Student: The target is a bacterial winged helix-turn-helix transcriptional regulator: MNQLFEALAHPTRREILELLKKGSATAGQIADRFDVSKPTMSAHFAKLRDAGLIHADKQGTSIVYSLNLSLLEEVLMAFMGRMGIAPEEKVGP

The starting nanobody is: QWQLVESGGGLVQAGGSLRLSCTASGFSVSDYVQGWYRQTAGNEREWVAFIATVGNTLYADSVKGRFTISRDNAKNTVYLQMNSLKPEDTAVYYCATIKITLGPPIPINYYWGQGTPVTVSS

Tutor: All structures and outcomes here are computed predictions, untested by experiment.

Student: The first trial is L102W/Y110V, in CDR3. Leu102 sits against the target's Leu17, Glu18 and Leu72, and Tyr110 against its Ala86 and Pro87. How does predicted affinity change?

Tutor: It falls, so the start remains the current lead. The variant cannot be placed reliably. Tryptophan may be too bulky, or valine too short, but the effects cannot be separated.

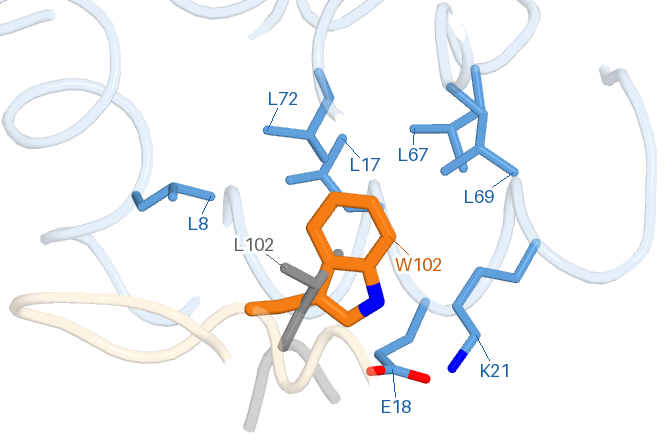
L102W, with the old side chain gray, the new one orange, and target residues including Leu17, Glu18 and Leu72 blue. Here and below, any dashes link polar atoms that lie close in one sampled model; a bond that most other predictions lack is treated as absent in the text.

Student: Leu58 in CDR2 touches the target's Met77 and Ala78. How does L58W compare with the current lead?

Tutor: It is predicted to bind worse, and its position on the target is uncertain. The large ring probably fits poorly against this helix.

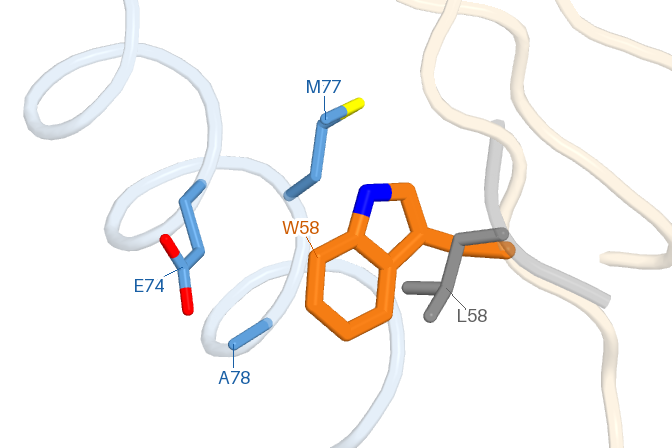
L58W beside target Glu74, Met77 and Ala78.

Student: L102H/Y111H replaces the leucine by target Leu17 and Leu72, and a CDR3 tyrosine touching target Lys90 and Gly92. Harmful or helpful?

Tutor: Very harmful, the prediction suggests, and no dependable pose emerges. Polar histidine may suit those target leucines badly, though either edit could be responsible.

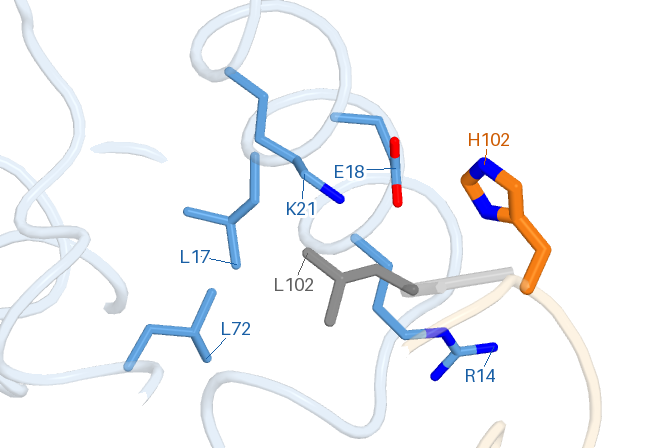
L102H laid onto the earlier pose, near target Leu17, Glu18 and Leu72.

Student: V33I/A52G changes Val33 in CDR1, which touches target Met77, and Ala52 in CDR2, which touches target Glu73 and Met77. What happens to predicted affinity?

Tutor: It rises, and this becomes the current lead. Ile33 reaches both Glu73 and Met77, while Gly52 only grazes them. Trimming one side chain may make room for its larger neighbor, but the credit belongs to the pair.

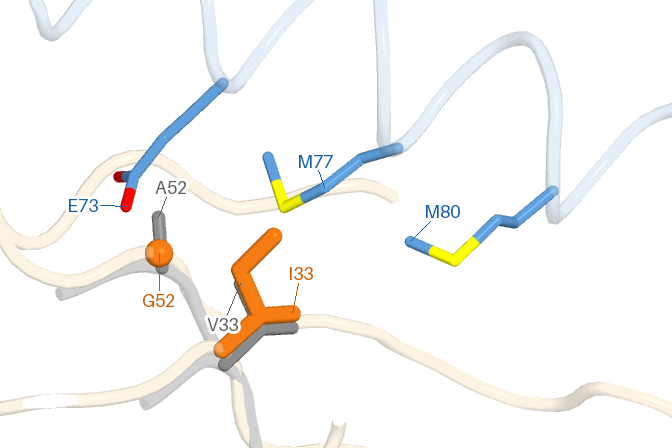
V33I/A52G with target Glu73, Met77 and Met80.

Student: Phe50 in CDR2 rests on target Met77 and Met80, and the binder's Tyr111 now meets target Pro93. How does F50K/Y111F compare?

Tutor: Its modelled binding is worse. Lys50 still touches both methionines and hydrogen-bonds to Met77's backbone, while Phe111 meets target Val91. Framework Trp47 loses its backbone hydrogen bond with target Gly84. A charge on this greasy patch is a plausible cost, although it isn't isolated.

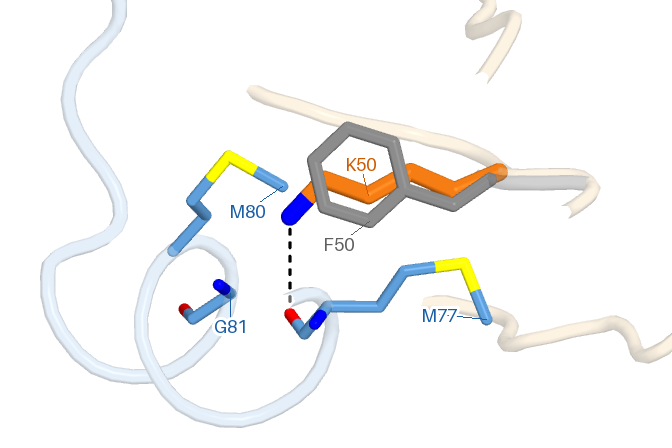
F50K with target Met77, Met80 and Gly81.

Student: Ile100 in CDR3 contacts target Leu76 and Met80, and its backbone bonds to target Lys21. Does I100V help or harm?

Tutor: Neither, by the prediction, so it isn't kept. Valine gives up Met80 but retains Leu76 and the backbone bond, so the extra carbon seems dispensable.

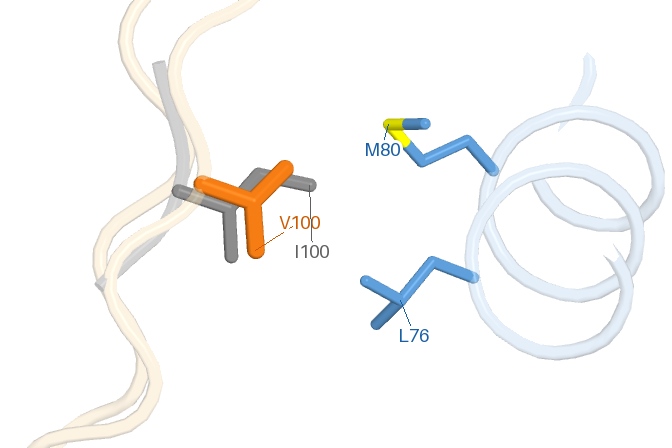
I100V beside target Leu76 and Met80.

Student: In CDR3, Leu102 now nestles among target Arg14, Leu17, Leu72 and Leu76, while Gly103 brushes target Glu15 and Glu18. What does L102K/G103Y do to predicted affinity?

Tutor: It falls. Lys102 hardly meets the target, and Tyr103 takes over much of the leucine's site, including its backbone bonds to Arg14 and Glu18. Framework contacts with target Ile85, Ala86 and Glu88 disappear. CDR3 may rearrange to avoid burying the lysine.

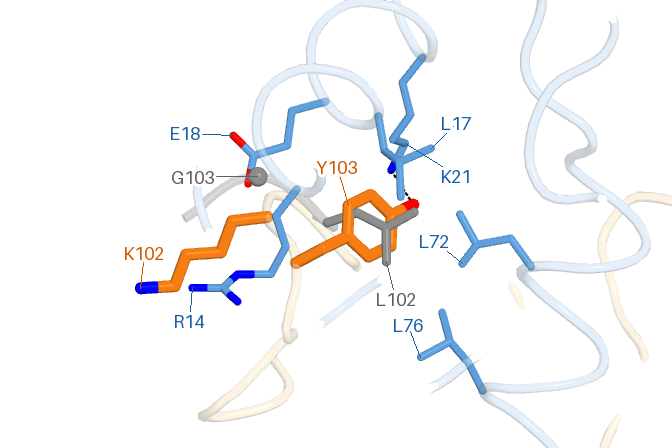
L102K/G103Y, with the old binder laid onto the new pose, near target Arg14, Leu17, Glu18 and Leu72.

Student: Ile51 in CDR2 only skims target Met77. How does the binder compare after I51T?

Tutor: It is expected to bind comparably, and the current lead stays. Threonine is just as marginal a contact, which probably explains the tolerance.

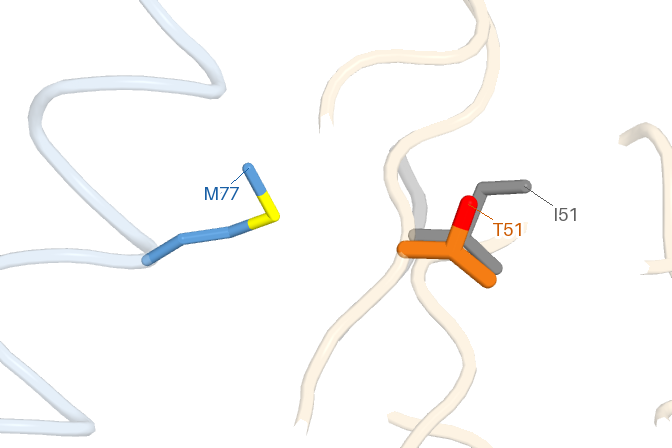
I51T near target Met77.

Student: Asn56 in CDR2 lightly touches target Ser70, Glu73, Glu74 and Met77. Is N56P harmful or helpful?

Tutor: Apparently neither, as modelled, and it is set aside. Proline lies against Glu74 and Met77, perhaps making up for the polar group it removes.

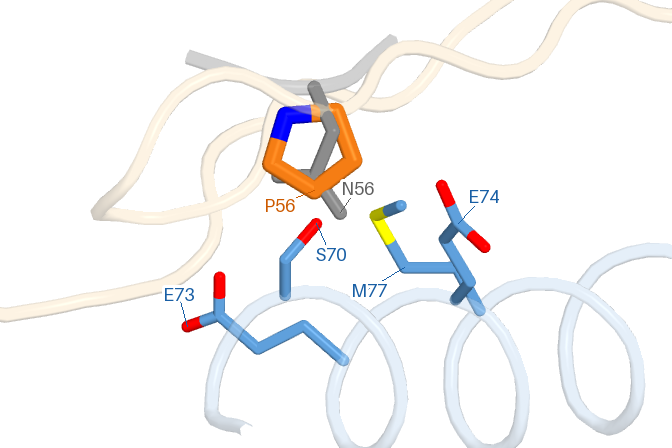
N56P with target Ser70, Glu73, Glu74 and Met77.

Student: Ser28 in CDR1 has no consistent contact, and Asn109 in CDR3 touches target Val91. How does predicted affinity respond to S28T/N109D?

Tutor: It holds steady, so neither is carried forward. Thr28 stays unengaged, and Asp109 forms a salt bridge with target Lys90. Such pairs often add little on a loop, where water competes for the charges.

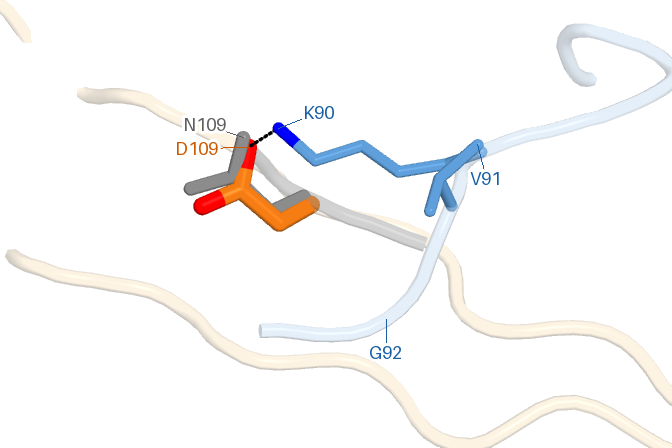
N109D beside target Lys90, Val91 and Gly92.

Student: F50N removes the binder's ring from target Met77 and Met80. How does it compare with the current lead?

Tutor: It is predicted to bind worse. Asn50 reaches only Met77, and framework Trp47 and Trp112 lose hydrogen bonds to the target's backbone. This single edit suggests that the methionines favor a large nonpolar partner, which also fits the lysine result.

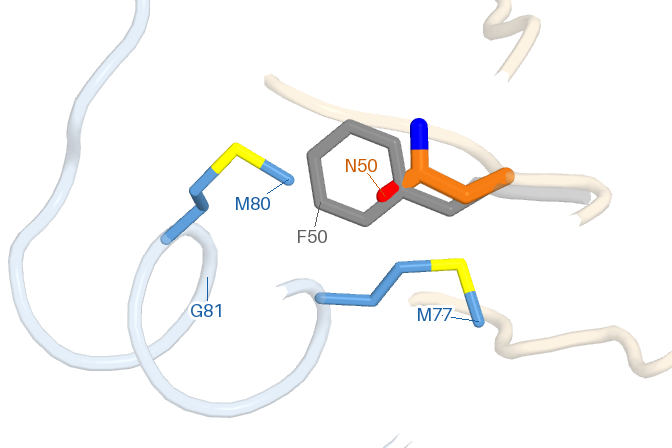
F50N with target Met77, Met80 and Gly81.

Student: Pro104 in CDR3 leans on target Pro11 and Glu15. Is P104E harmful or helpful?

Tutor: Helpful, according to the prediction, and it joins the current lead. Yet Glu104 makes no stable contact, and the binder loses some packing elsewhere, including Ile100 against target Met80. The contacts don't explain this gain.

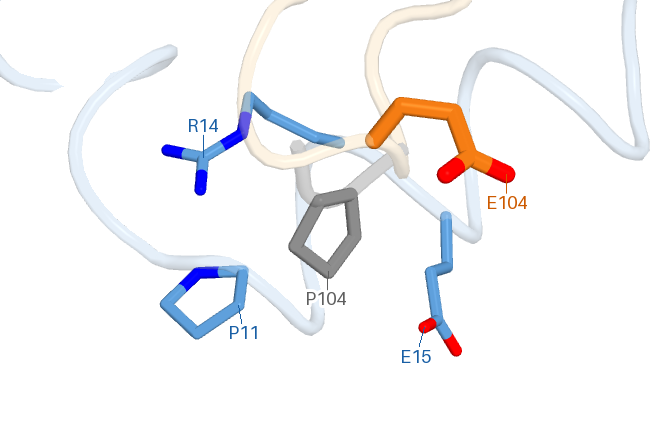
P104E near target Pro11, Arg14 and Glu15.

Student: Thr53 in CDR2 hydrogen-bonds to target Glu73 through side chain and backbone, while the binder's Ile100 meets target Lys21 and Leu76. What does T53A/I100V do to predicted affinity?

Tutor: It stays level, and the current lead stands. Ala53 keeps only the backbone bond, and Val100 preserves the isoleucine's contacts. The binder's Val54 gains a backbone bond to Glu73, possibly offsetting the missing hydroxyl.

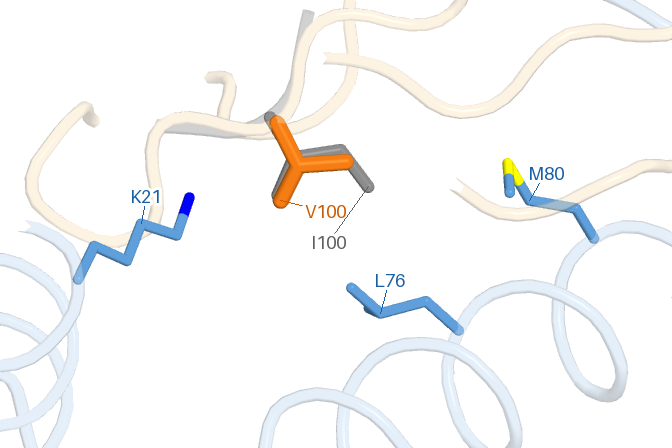
I100V with target Lys21, Leu76 and Met80.

Student: I33K/I100Y replaces the binder's isoleucine at target Glu73 and Met77, and the one at target Leu76. How does it compare?

Tutor: Its computed binding is far worse, with no trustworthy pose to inspect. Charge beside Met77, crowding at Leu76, or both could be the cause.

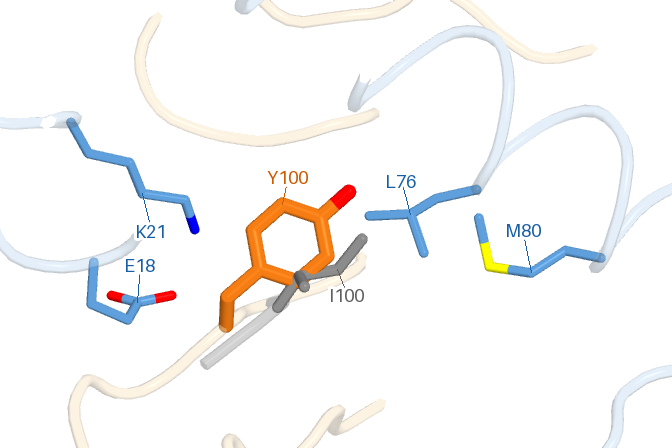
I100Y laid onto the earlier pose, near target Lys21, Leu76 and Met80.

Student: The binder's Gly52 grazes target Glu73 and Met77, and its Tyr110 touches target Pro87. Does G52D/Y110F help or harm?

Tutor: It appears to harm predicted binding. Asp52 presses against Glu73 and Met77, Phe110 adds target Met80, and framework Trp47 loses its bond to target Gly84. Repulsion between Asp52 and Glu73 is a likely reason, though the paired edit leaves that open.

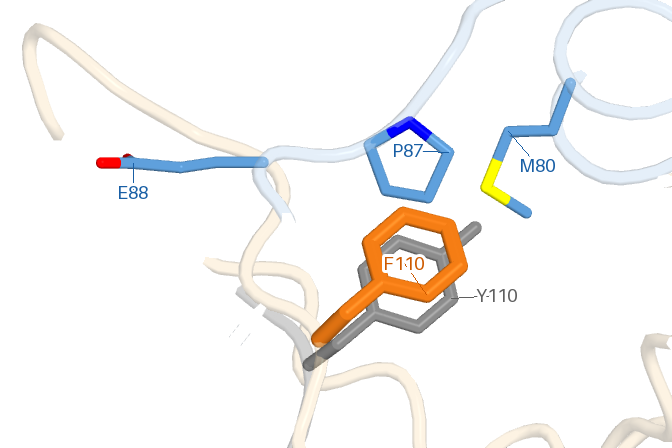
Y110F beside target Met80, Pro87 and Glu88.

Student: G52Y replaces that same glycine by target Glu73 and Met77. How does predicted affinity change?

Tutor: It falls sharply. Tyr52 contacts target Glu73, Glu74 and Met77, but the binder shifts, and its framework loses contacts with target Gly81, Gly84 and Ile85. The ring probably cannot fit without displacing the nanobody.

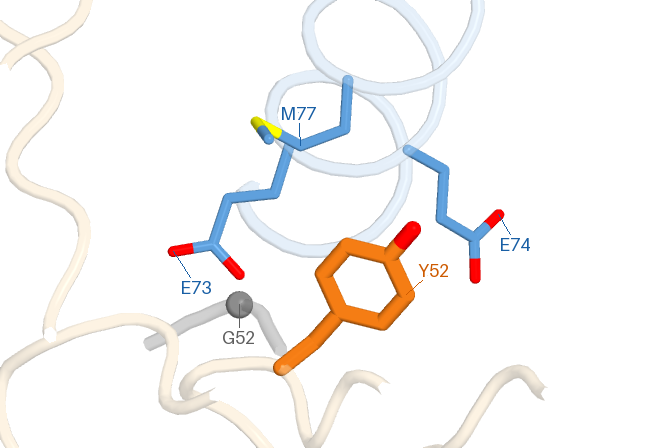
G52Y with target Glu73, Glu74 and Met77.

Student: In CDR3, Ile100 meets target Lys21 and Leu76, while Pro107 has no lasting contact. How does I100V/P107I compare with the current lead?

Tutor: It is predicted to bind better, and both edits are kept. Val100 holds the same contacts, and Ile107 makes no steady one. Nearby, the binder's Gly103 gains a backbone bond to target Arg14, and its Glu104 forms a salt bridge with that arginine and touches target Pro11. Since I100V makes little difference in earlier trials, removing the proline may let the loop settle, but P107I is never tried alone.

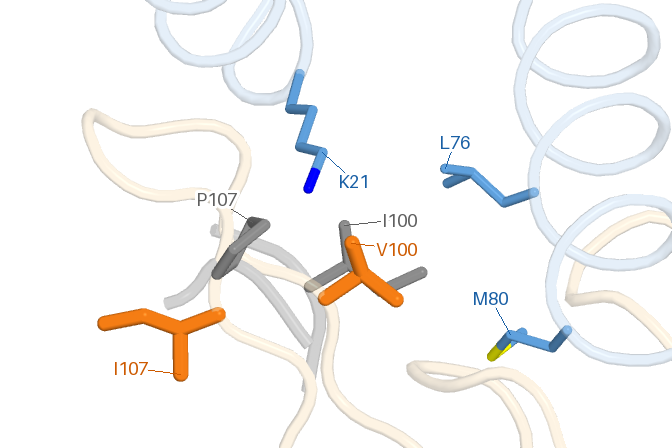
I100V/P107I with target Lys21, Leu76 and Met80.

Student: Which design is best overall?

Tutor: The one carrying V33I/A52G/I100V/P104E/P107I. It is predicted to bind far better than the start, with a confidently modelled interface.

Its sequence is: QWQLVESGGGLVQAGGSLRLSCTASGFSVSDYIQGWYRQTAGNEREWVAFIGTVGNTLYADSVKGRFTISRDNAKNTVYLQMNSLKPEDTAVYYCATIKVTLGEPIIINYYWGQGTPVTVSS

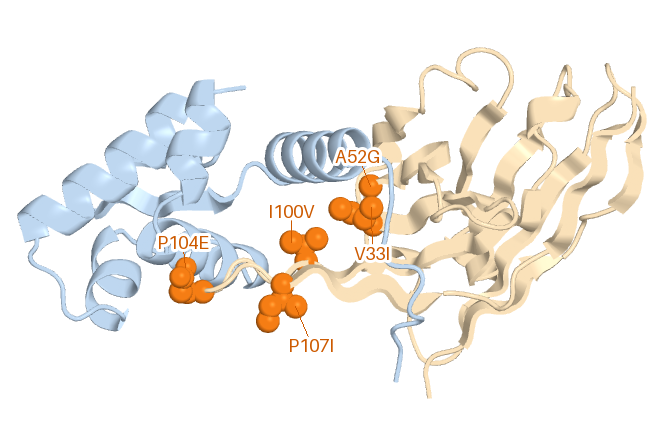
The whole final complex, with the target pale blue, the binder pale orange and side chains that differ from the start as orange spheres.

Student: What does this target want from a binder?

Tutor: The predictions favor nonpolar side chains of the right size against its helices. The binder's Ile33, Phe50 and Leu58 gather around target Met77, with a tiny residue at binder position 52. Valine or isoleucine at 100 covers target Leu76, and leucine at 102 fits against target Leu17 and Leu72.

Around that core, they favor backbone hydrogen bonds from CDR2 to target Glu73 and from CDR3 to target Arg14, Glu18 and Lys21, along with glutamate at binder position 104. Framework Tyr37, Trp47 and Trp112 hold the target loop around Gly84 and Ala86, a grip that loosens in several poorer variants.

They disfavor large rings at binder positions 52 and 58, and a small polar residue at 50. Less certainly, because the evidence comes from paired edits, they also argue against charge at 33, 50, 52 or 102, and rings at 100 or 102.